# Mutating a minibinder against a DUF306 domain-containing protein

The site on this DUF306 domain-containing protein from Paracoccaceae posed a mixed chemical problem. Its strands and loops placed long, positively charged arginines among small residues, polar groups and hydrophobic side chains. A binder had to cover this surface while compensating for the water it displaced from charges and backbone.

Target sequence: MMKLAPALAFALLALAACREEAPADPLAALPVGGEWRVTELAGAPVPAGVPVTLGRPEAGLIAGSSGCNRYNARIEPREGKLHFGALAGTRMMCPPEVMAVEQAFHSTFTRIDGARMAGEVLELTRGETVVLRALR

Starting minibinder, 79 residues: MILEINGDLYDAYEISEDEFDKLMAKFIESKELEEVDFFDEFSGEFHGGFVLKPDDGKGEQRILQMSDKFYLLEIIEED

Backbone model:
């Protein structure tokens, strides 16, 4: 009688602990009305004087500067993760160093599937890898 | 302000960044959106713009970014 319970009870507690984590809002780190200055892209600092920004003026909308051009994208939760839709923006030409930052932003942006706060720093992630850091 | 773009004249009304973002979102959601570059032959610069063709046939709305400023364009029609 006493020989049947301990391993089964331990396994059930482990499963209950995993289930007790409520699904987090994957967009919680990006509140509507928020505006952020991007300070790092793909592990490299954004040069001073190149304005890379990200804002959420409406629930489904991201808008900002990618360095040279103004851009928009859709934002939504998808399968418990952050999803950005396609980037759309103006197509001005700026000096090569600004255009290189813009290209890095575009390639980084398309990879993002998560957002979290690390203290005061907004971190946008691809899986567990931080690919963008920003400050409010 | 008056701009000449590709041989046409426009009244250009400065709008806020916020107004530009909202218009761009509307333009992107429209099936009648056209993204265009405007080349200014006098400055030798490309300017980024959007054209939305209204579904009611009343003409096209245009918004433009020039450097760090944003505009709503209204075409000046010849008599």
């Amino acid at each position: 009688m006493m020989k049947l319970a301990p391993a089964l009870a331990f396994a059930l507690l482990a499963l209950a602990a995993c289930r007790e984590e409520a699904p987090a809002d994957p967009l919680a780190a990006l509140p509507v009305g928020g505006e952020w200055r991007v300070t790092e892209l793909a592990g490299a600092p954004v040069p001073a004087g190149v304005p890379v920004t990200l804002g959420r003026p409406e629930a489904g909308l991201i808008a900002g500067s990618s360095g040279c051009n103004r851009y928009n994208a859709r934002i939504e939760p998808r399968e418990g993760k952050l999803h950005f839709g396609a980037l759309a923006g103006t197509r001005m030409m700026c000096p090569p160093e600004v255009m290189a930052v813009e290209q890095a932003f575009h390639s980084t942006f398309t990879r993002i599937d998560g957002a979290r706060m690390a203290g005061e720093v907004l971190e946008l992630t691809r899986g567990e890898t931080v690919v963008l850091r920003a400050l409010r | 302000m008056i701009l000449e773009i590709n041989g046409d004249l426009y009244d250009a009304y400065e709008i806020s960044e916020d107004e530009f973002d909202k218009l761009m979102a509307k333009f992107i959601e429209s099936k009648e959106l056209e993204e265009v570059d405007f080349f200014d032959e006098f400055s030798g610069e490309f300017h980024g713009g959007f054209v939305l063709k209204p579904d009611d046939g009343k003409g096209e709305q245009r918004i433009l970014q020039m450097s760090d400023k944003f505009y709503l364009l209204e075409i000046i029609e010849e008599d």

All structures and effects on binding described here were computed, and none was measured.

In the starting model, the binder's first helix lay against the target's strands. Binder Glu17 and Asp21 formed salt bridges with target Arg70, while binder Phe20, Met24 and Phe70 packed against it. From the binder's strands, Phe50 rested on target Gly89 and Thr90, and Gln65 hydrogen-bonded to target Thr90 and the Arg70 backbone. Each trial mutated the template, meaning the best design so far, and was compared with it.

## 1. E17D, D37L, S67L

This variant was predicted to bind far more weakly than the starting template. It could not be placed reliably on the target, so its contacts were unknown. Aspartate kept the charge of binder Glu17 but may have fallen short of target Arg70. The leucines replaced polar residues that had grazed target Arg91 and Met92, and could also have contributed.

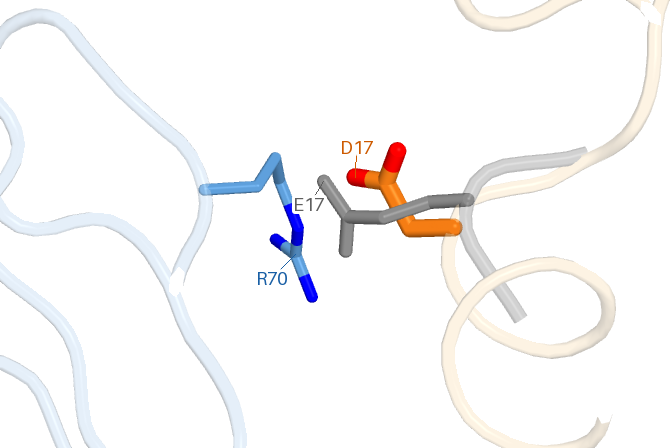
E17D beside target Arg70, with the old side chain gray, the new one orange and the target blue. Dashes in these pictures mark polar contacts in a single prediction; the text counts only contacts that most of the models share.

## 2. E17W, E35D

Predicted binding was far weaker, again without a dependable model of the complex. Tryptophan at helix position 17 could not preserve the salt bridge to target Arg70 and may have crowded it. Binder Glu35, on strand 3, had only brushed target Arg91, making E17W the likelier cause.

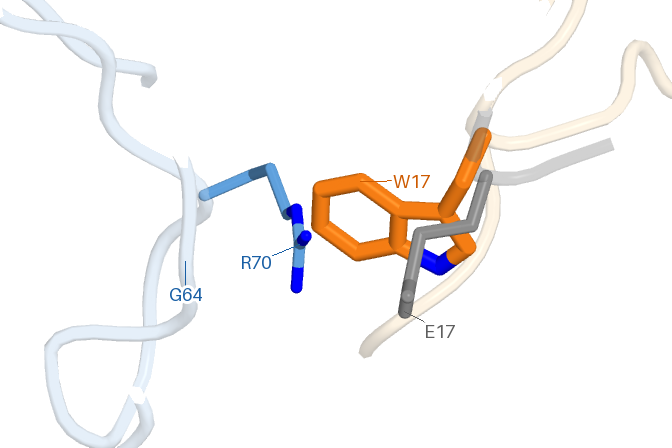
E17W laid onto the earlier design's pose, with target Gly64 and Arg70.

## 3. F20H, F46V

With these mutations, the binder was predicted to bind much more weakly, and its position became uncertain. Binder Phe20 had packed against target Arg70 and Thr90, a space that the smaller, more polar histidine probably filled less well. Binder Phe46, on strand 4, had only skimmed target Met92, though its effect was not isolated.

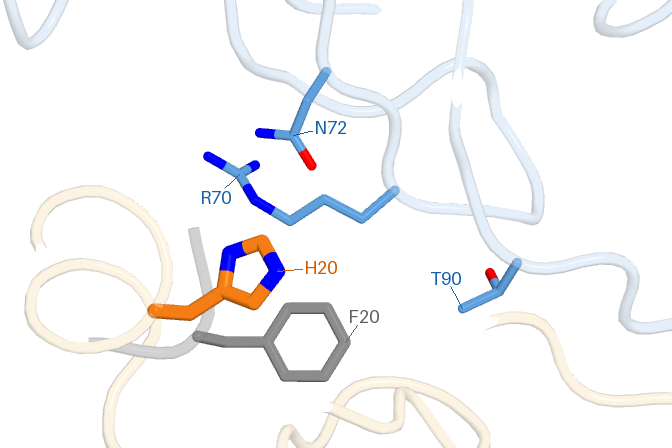
F20H with target Arg70, Asn72 and Thr90.

## 4. E29D, Q65V

The pair caused a large loss in predicted binding. No trustworthy pose emerged, but valine's side chain could not have made the hydrogen bonds that binder Gln65 supplied from strand 5. Shortening binder Glu29, in a loop, may also have strained its salt bridge with target Arg74.

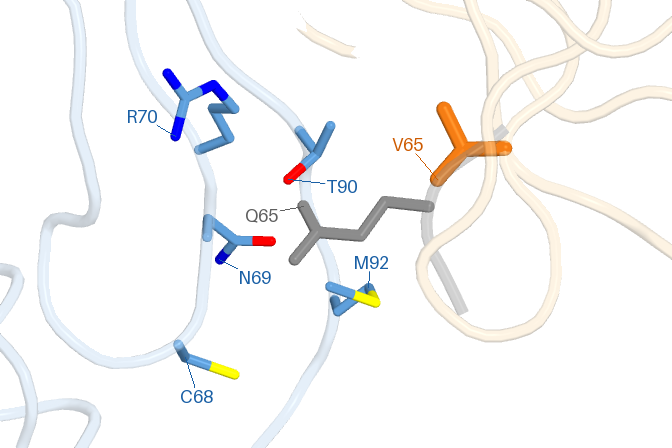
Q65V with target Cys68, Asn69, Arg70, Thr90 and Met92.

## 5. E17K, M24L, Q65E

This variant was predicted to bind more weakly, so the starting design remained the template. Its placement was too uncertain to read contacts from. E17K put a positive charge where target Arg70 had met a negative one, and M24L introduced branching where methionine had fitted against target Arg70 and Asn72. Q65E removed a hydrogen-bond donor. Any of these could have mattered.

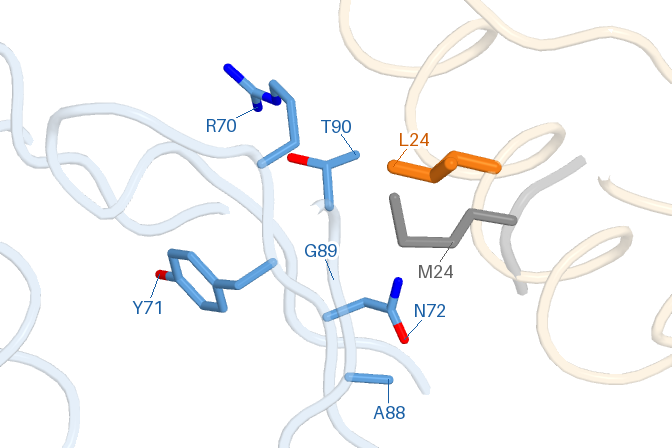
M24L with target Arg70, Tyr71, Asn72, Ala88, Gly89 and Thr90.

## 6. F20W, S30K

The resulting design was predicted to bind far more tightly and became the template. Binder Trp20 packed against target Arg70 and Thr90, as phenylalanine had, but offered a broader ring. Loop position 30 made no lasting target contact before or after, so tryptophan was the more plausible source of the gain.

Nearby contacts also changed. Binder Asp21 left target Ala63 and gained a hydrogen bond to target Asn72, binder Phe50 reached target Ala88, and binder Met24 lost its packing against target Arg70.

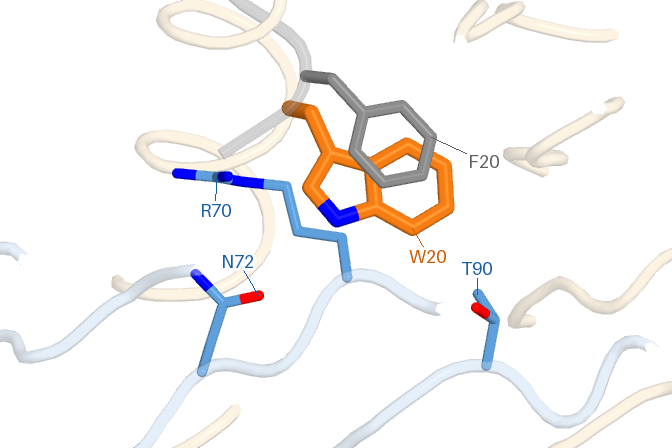
F20W with target Arg70, Asn72 and Thr90.

## 7. E17K, K22I, Q65E

Binding was predicted to be far weaker than for the new template. The binder shifted, and its Lys17 paired with the target's Glu35 while still lying against target Arg70, now without that salt bridge. Binder Ile22 gained packing against target Pro57 and Glu58. However, binder Glu65 lost the hydrogen bonds to target Thr90 and the Cys68 and Arg70 backbone, and binder Trp20 left Thr90. The new contacts apparently did not repay these losses.

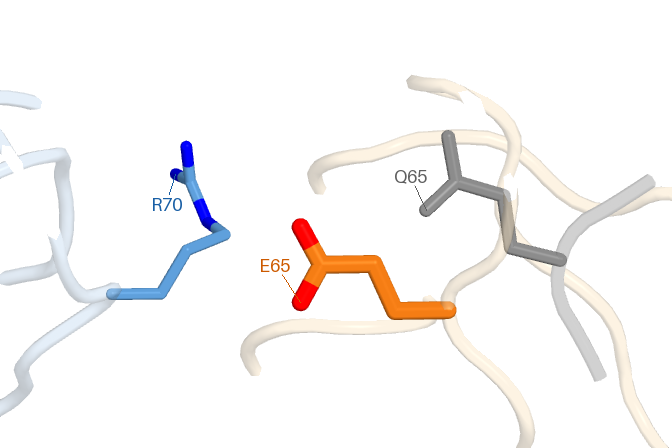
Q65E near target Arg70, with the old binder laid onto the new pose.

## 8. E35K, D37A, F46Y

These mutations sharply weakened predicted binding. In the template, binder Glu35 formed a salt bridge with target Arg91, whereas lysine brought a like charge close to it. D37A removed a neighbouring acid, so repulsion was a reasonable explanation. Binder Tyr46 reached target Met93, but packing was lost between binder Trp20 and target Arg70, and between binder Phe50 and target Thr90.

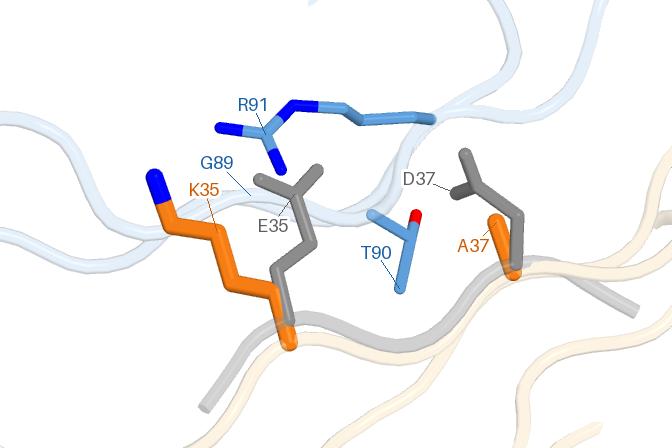
E35K and D37A with target Gly89, Thr90 and Arg91.

## 9. K26R, E45K

Predicted binding was essentially unchanged, and the template was kept. Neither helix position 26 nor strand position 45 touched the target consistently, before or after mutation. Even a charge reversal was tolerated here, presumably because it lay away from the interface.

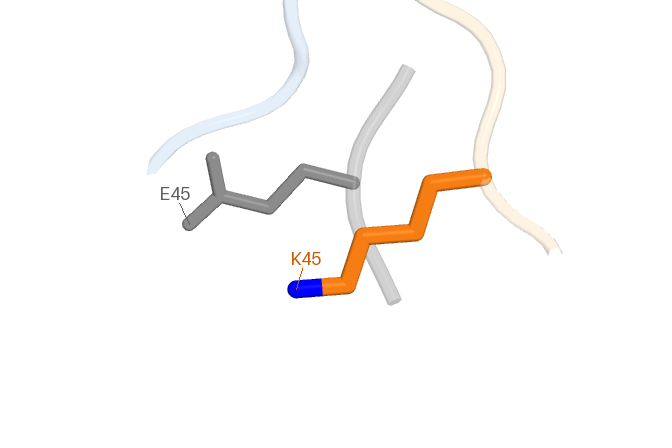
E45K, with the old binder laid onto the new pose and no target residue near enough to draw.

## 10. W20Y, S67D

The variant was predicted to bind much more weakly. Binder Tyr20 still met target Arg70, but both it and binder Phe50 lost contact with target Thr90. Binder Asp67 stayed at the edge of target Met92, and a new salt bridge from binder Asp37 to target Arg91 did not compensate. Together with the histidine and phenylalanine results, this suggested that position 20 favored the largest ring, although it was never mutated alone.

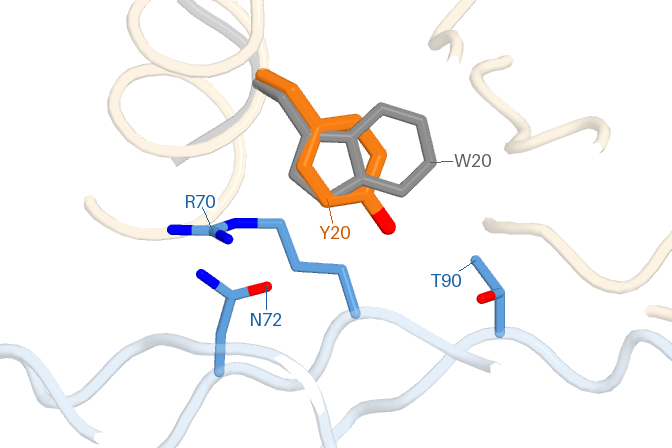
W20Y with target Arg70, Asn72 and Thr90.

## 11. E17Q, K22E, E45K

This combination was predicted to bind about as tightly as the template and was not carried forward. Binder Gln17 still packed against target Arg70, with a hydrogen bond replacing the salt bridge. Glutamine matches glutamate in length, so reach and hydrogen bonding may have mattered more than charge. Binder position 22 still only grazed target Glu58, and position 45 remained out of contact.

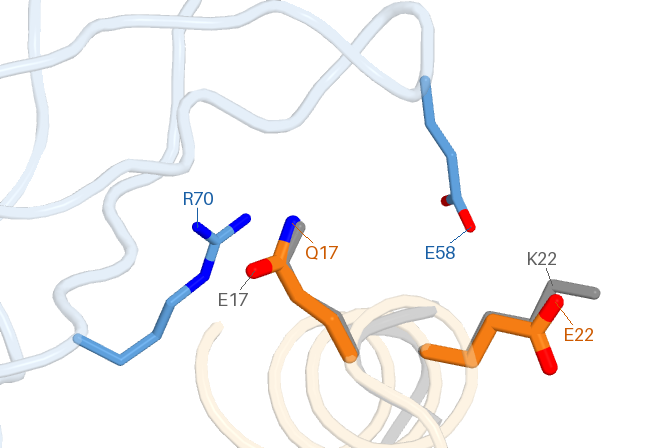
E17Q and K22E with target Glu58 and Arg70.

## 12. E35D, E45D, F46L

Little changed in predicted binding, and the template stood. The shorter binder Asp35 lost its salt bridge with target Arg91, while binder Leu46 merely skirted target Arg91, Met92 and Met93. Binder Asp45 made no lasting contact. Set beside trial 8, this suggested that losing the bridge cost less than placing a positive charge there.

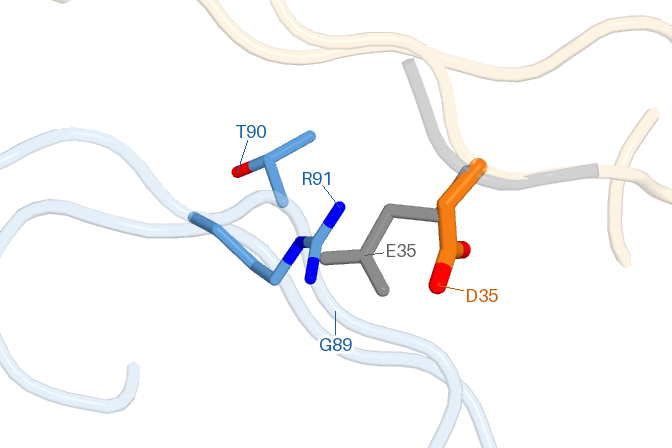
E35D with target Gly89, Thr90 and Arg91.

## 13. F27Y, G48T, Q61L

The design was predicted to bind more tightly, and all three mutations entered the template. Binder Gly48, on strand 4, had scarcely reached the target. Threonine packed against target Thr90, Arg91 and Met92 and hydrogen-bonded to the Arg91 backbone. Its branched side chain also suits a strand.

Binder positions 27 and 61 stayed off the interface, making G48T the probable, though unproven, contributor. The gain came despite lost packing by binder Trp20, Ile28 and Phe50 against target Arg70, Ala88 and Thr90, respectively.

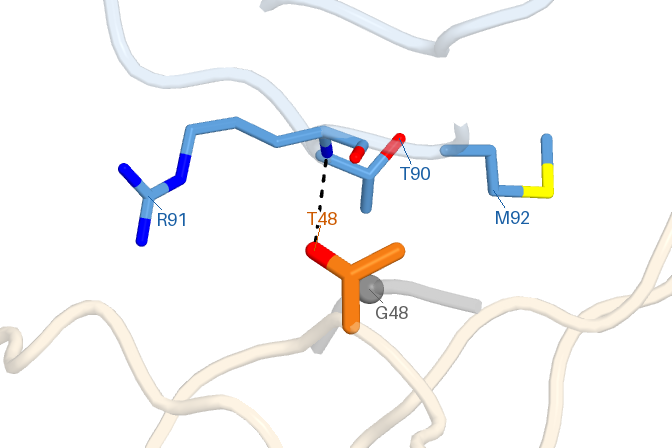
G48T with target Thr90, Arg91 and Met92.

## 14. I5S, E17A, F50Q

Predicted binding fell far below that of the updated template, and no reliable pose was found. Alanine at binder position 17 removed a polar partner of target Arg70, and F50Q removed the ring covering target Ala88 and Gly89. Binder Ile5, on strand 1, had lain outside the interface, but serine there might have loosened the fold. These effects could not be separated.

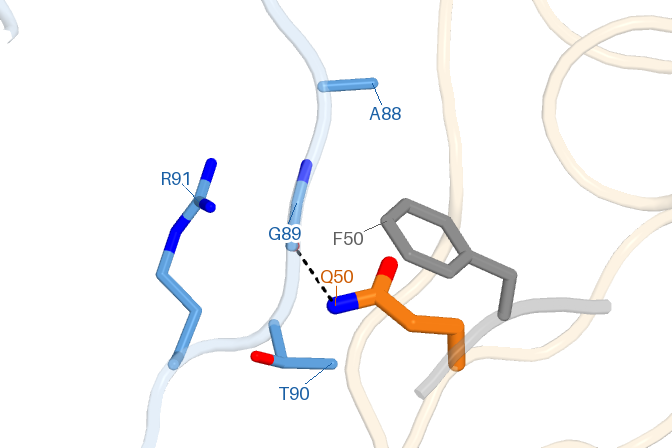
F50Q with target Ala88, Gly89, Thr90 and Arg91.

## 15. D21Q, L33F

Far weaker binding was predicted, with the binder's placement unresolved. Binder Asp21 had combined a salt bridge to target Arg70 with a hydrogen bond to target Asn72, an arrangement that the longer, neutral glutamine may have disrupted. L33F added bulk on strand 3 near target Ala88 and could have shared responsibility.

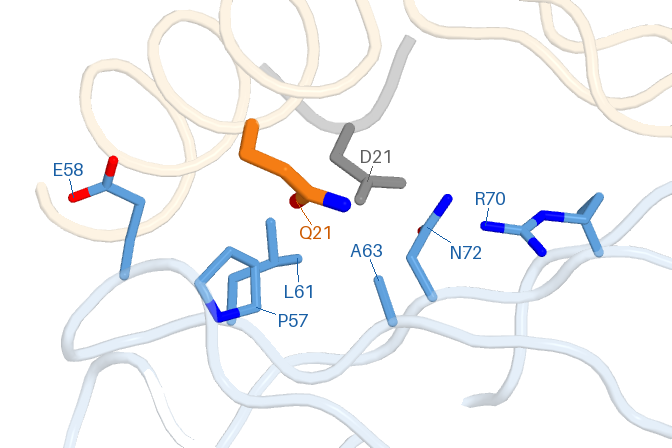
D21Q with target Pro57, Glu58, Leu61, Ala63, Arg70 and Asn72.

## 16. E17W, S67R

This variant was predicted to bind far more weakly, leaving the template in place. Binder Trp17 packed against target Arg70 but, unlike glutamine, supplied no hydrogen bond in place of the salt bridge. Binder Arg67, like the loop serine before it, only brushed target Cys68 and Met92. The lost polar contact was the clearer explanation, although the added positive charge may also have hurt.

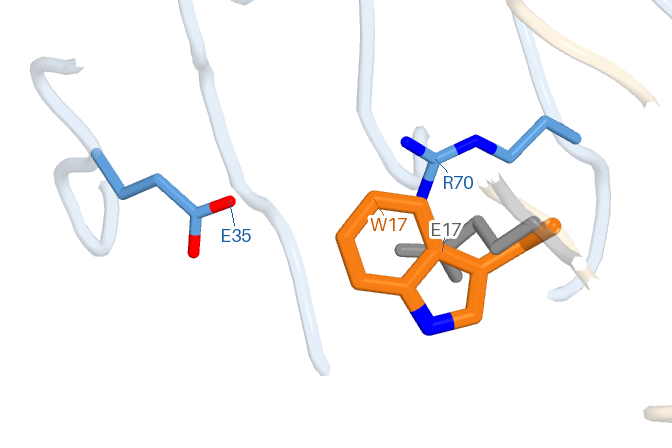
E17W with target Glu35 and Arg70.

## What the predictions favored

The best design came from trial 13 and carried F20W, F27Y, S30K, G48T and Q61L. It was predicted to bind far more tightly than the starting design, with a confidently modelled interface.

Final sequence: MILEINGDLYDAYEISEDEWDKLMAKYIEKKELEEVDFFDEFSGEFHTGFVLKPDDGKGELRILQMSDKFYLLEIIEED

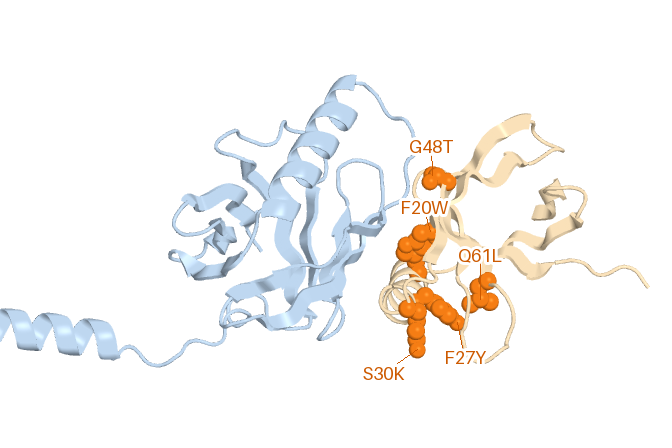
The final complex, with the target pale blue, the binder pale orange and side chains that differ from the start as orange spheres.

The predictions favored polar partners for target Arg70: glutamate at binder position 17, with glutamine tolerated, and aspartate at position 21, which also engaged target Asn72. Around target Thr90, they favored a large aromatic at binder position 20 (tryptophan), a small hydrogen-bonding residue at 48 (threonine) and a neutral amide at 65 (glutamine). Binder Met24, Ala25, Ile28, Phe50 and Phe70 supplied further packing. Binder Glu35 and Asp37 paired with target Arg91, though the Glu35 bridge appeared dispensable.

Because mutations always came in groups, these preferences remained inferences. The changes to avoid were positive charge at binder positions 17 or 35, short or bulky replacements at 17, smaller rings at 20, and loss of the acid at 21, the ring at 50 or the amide at 65.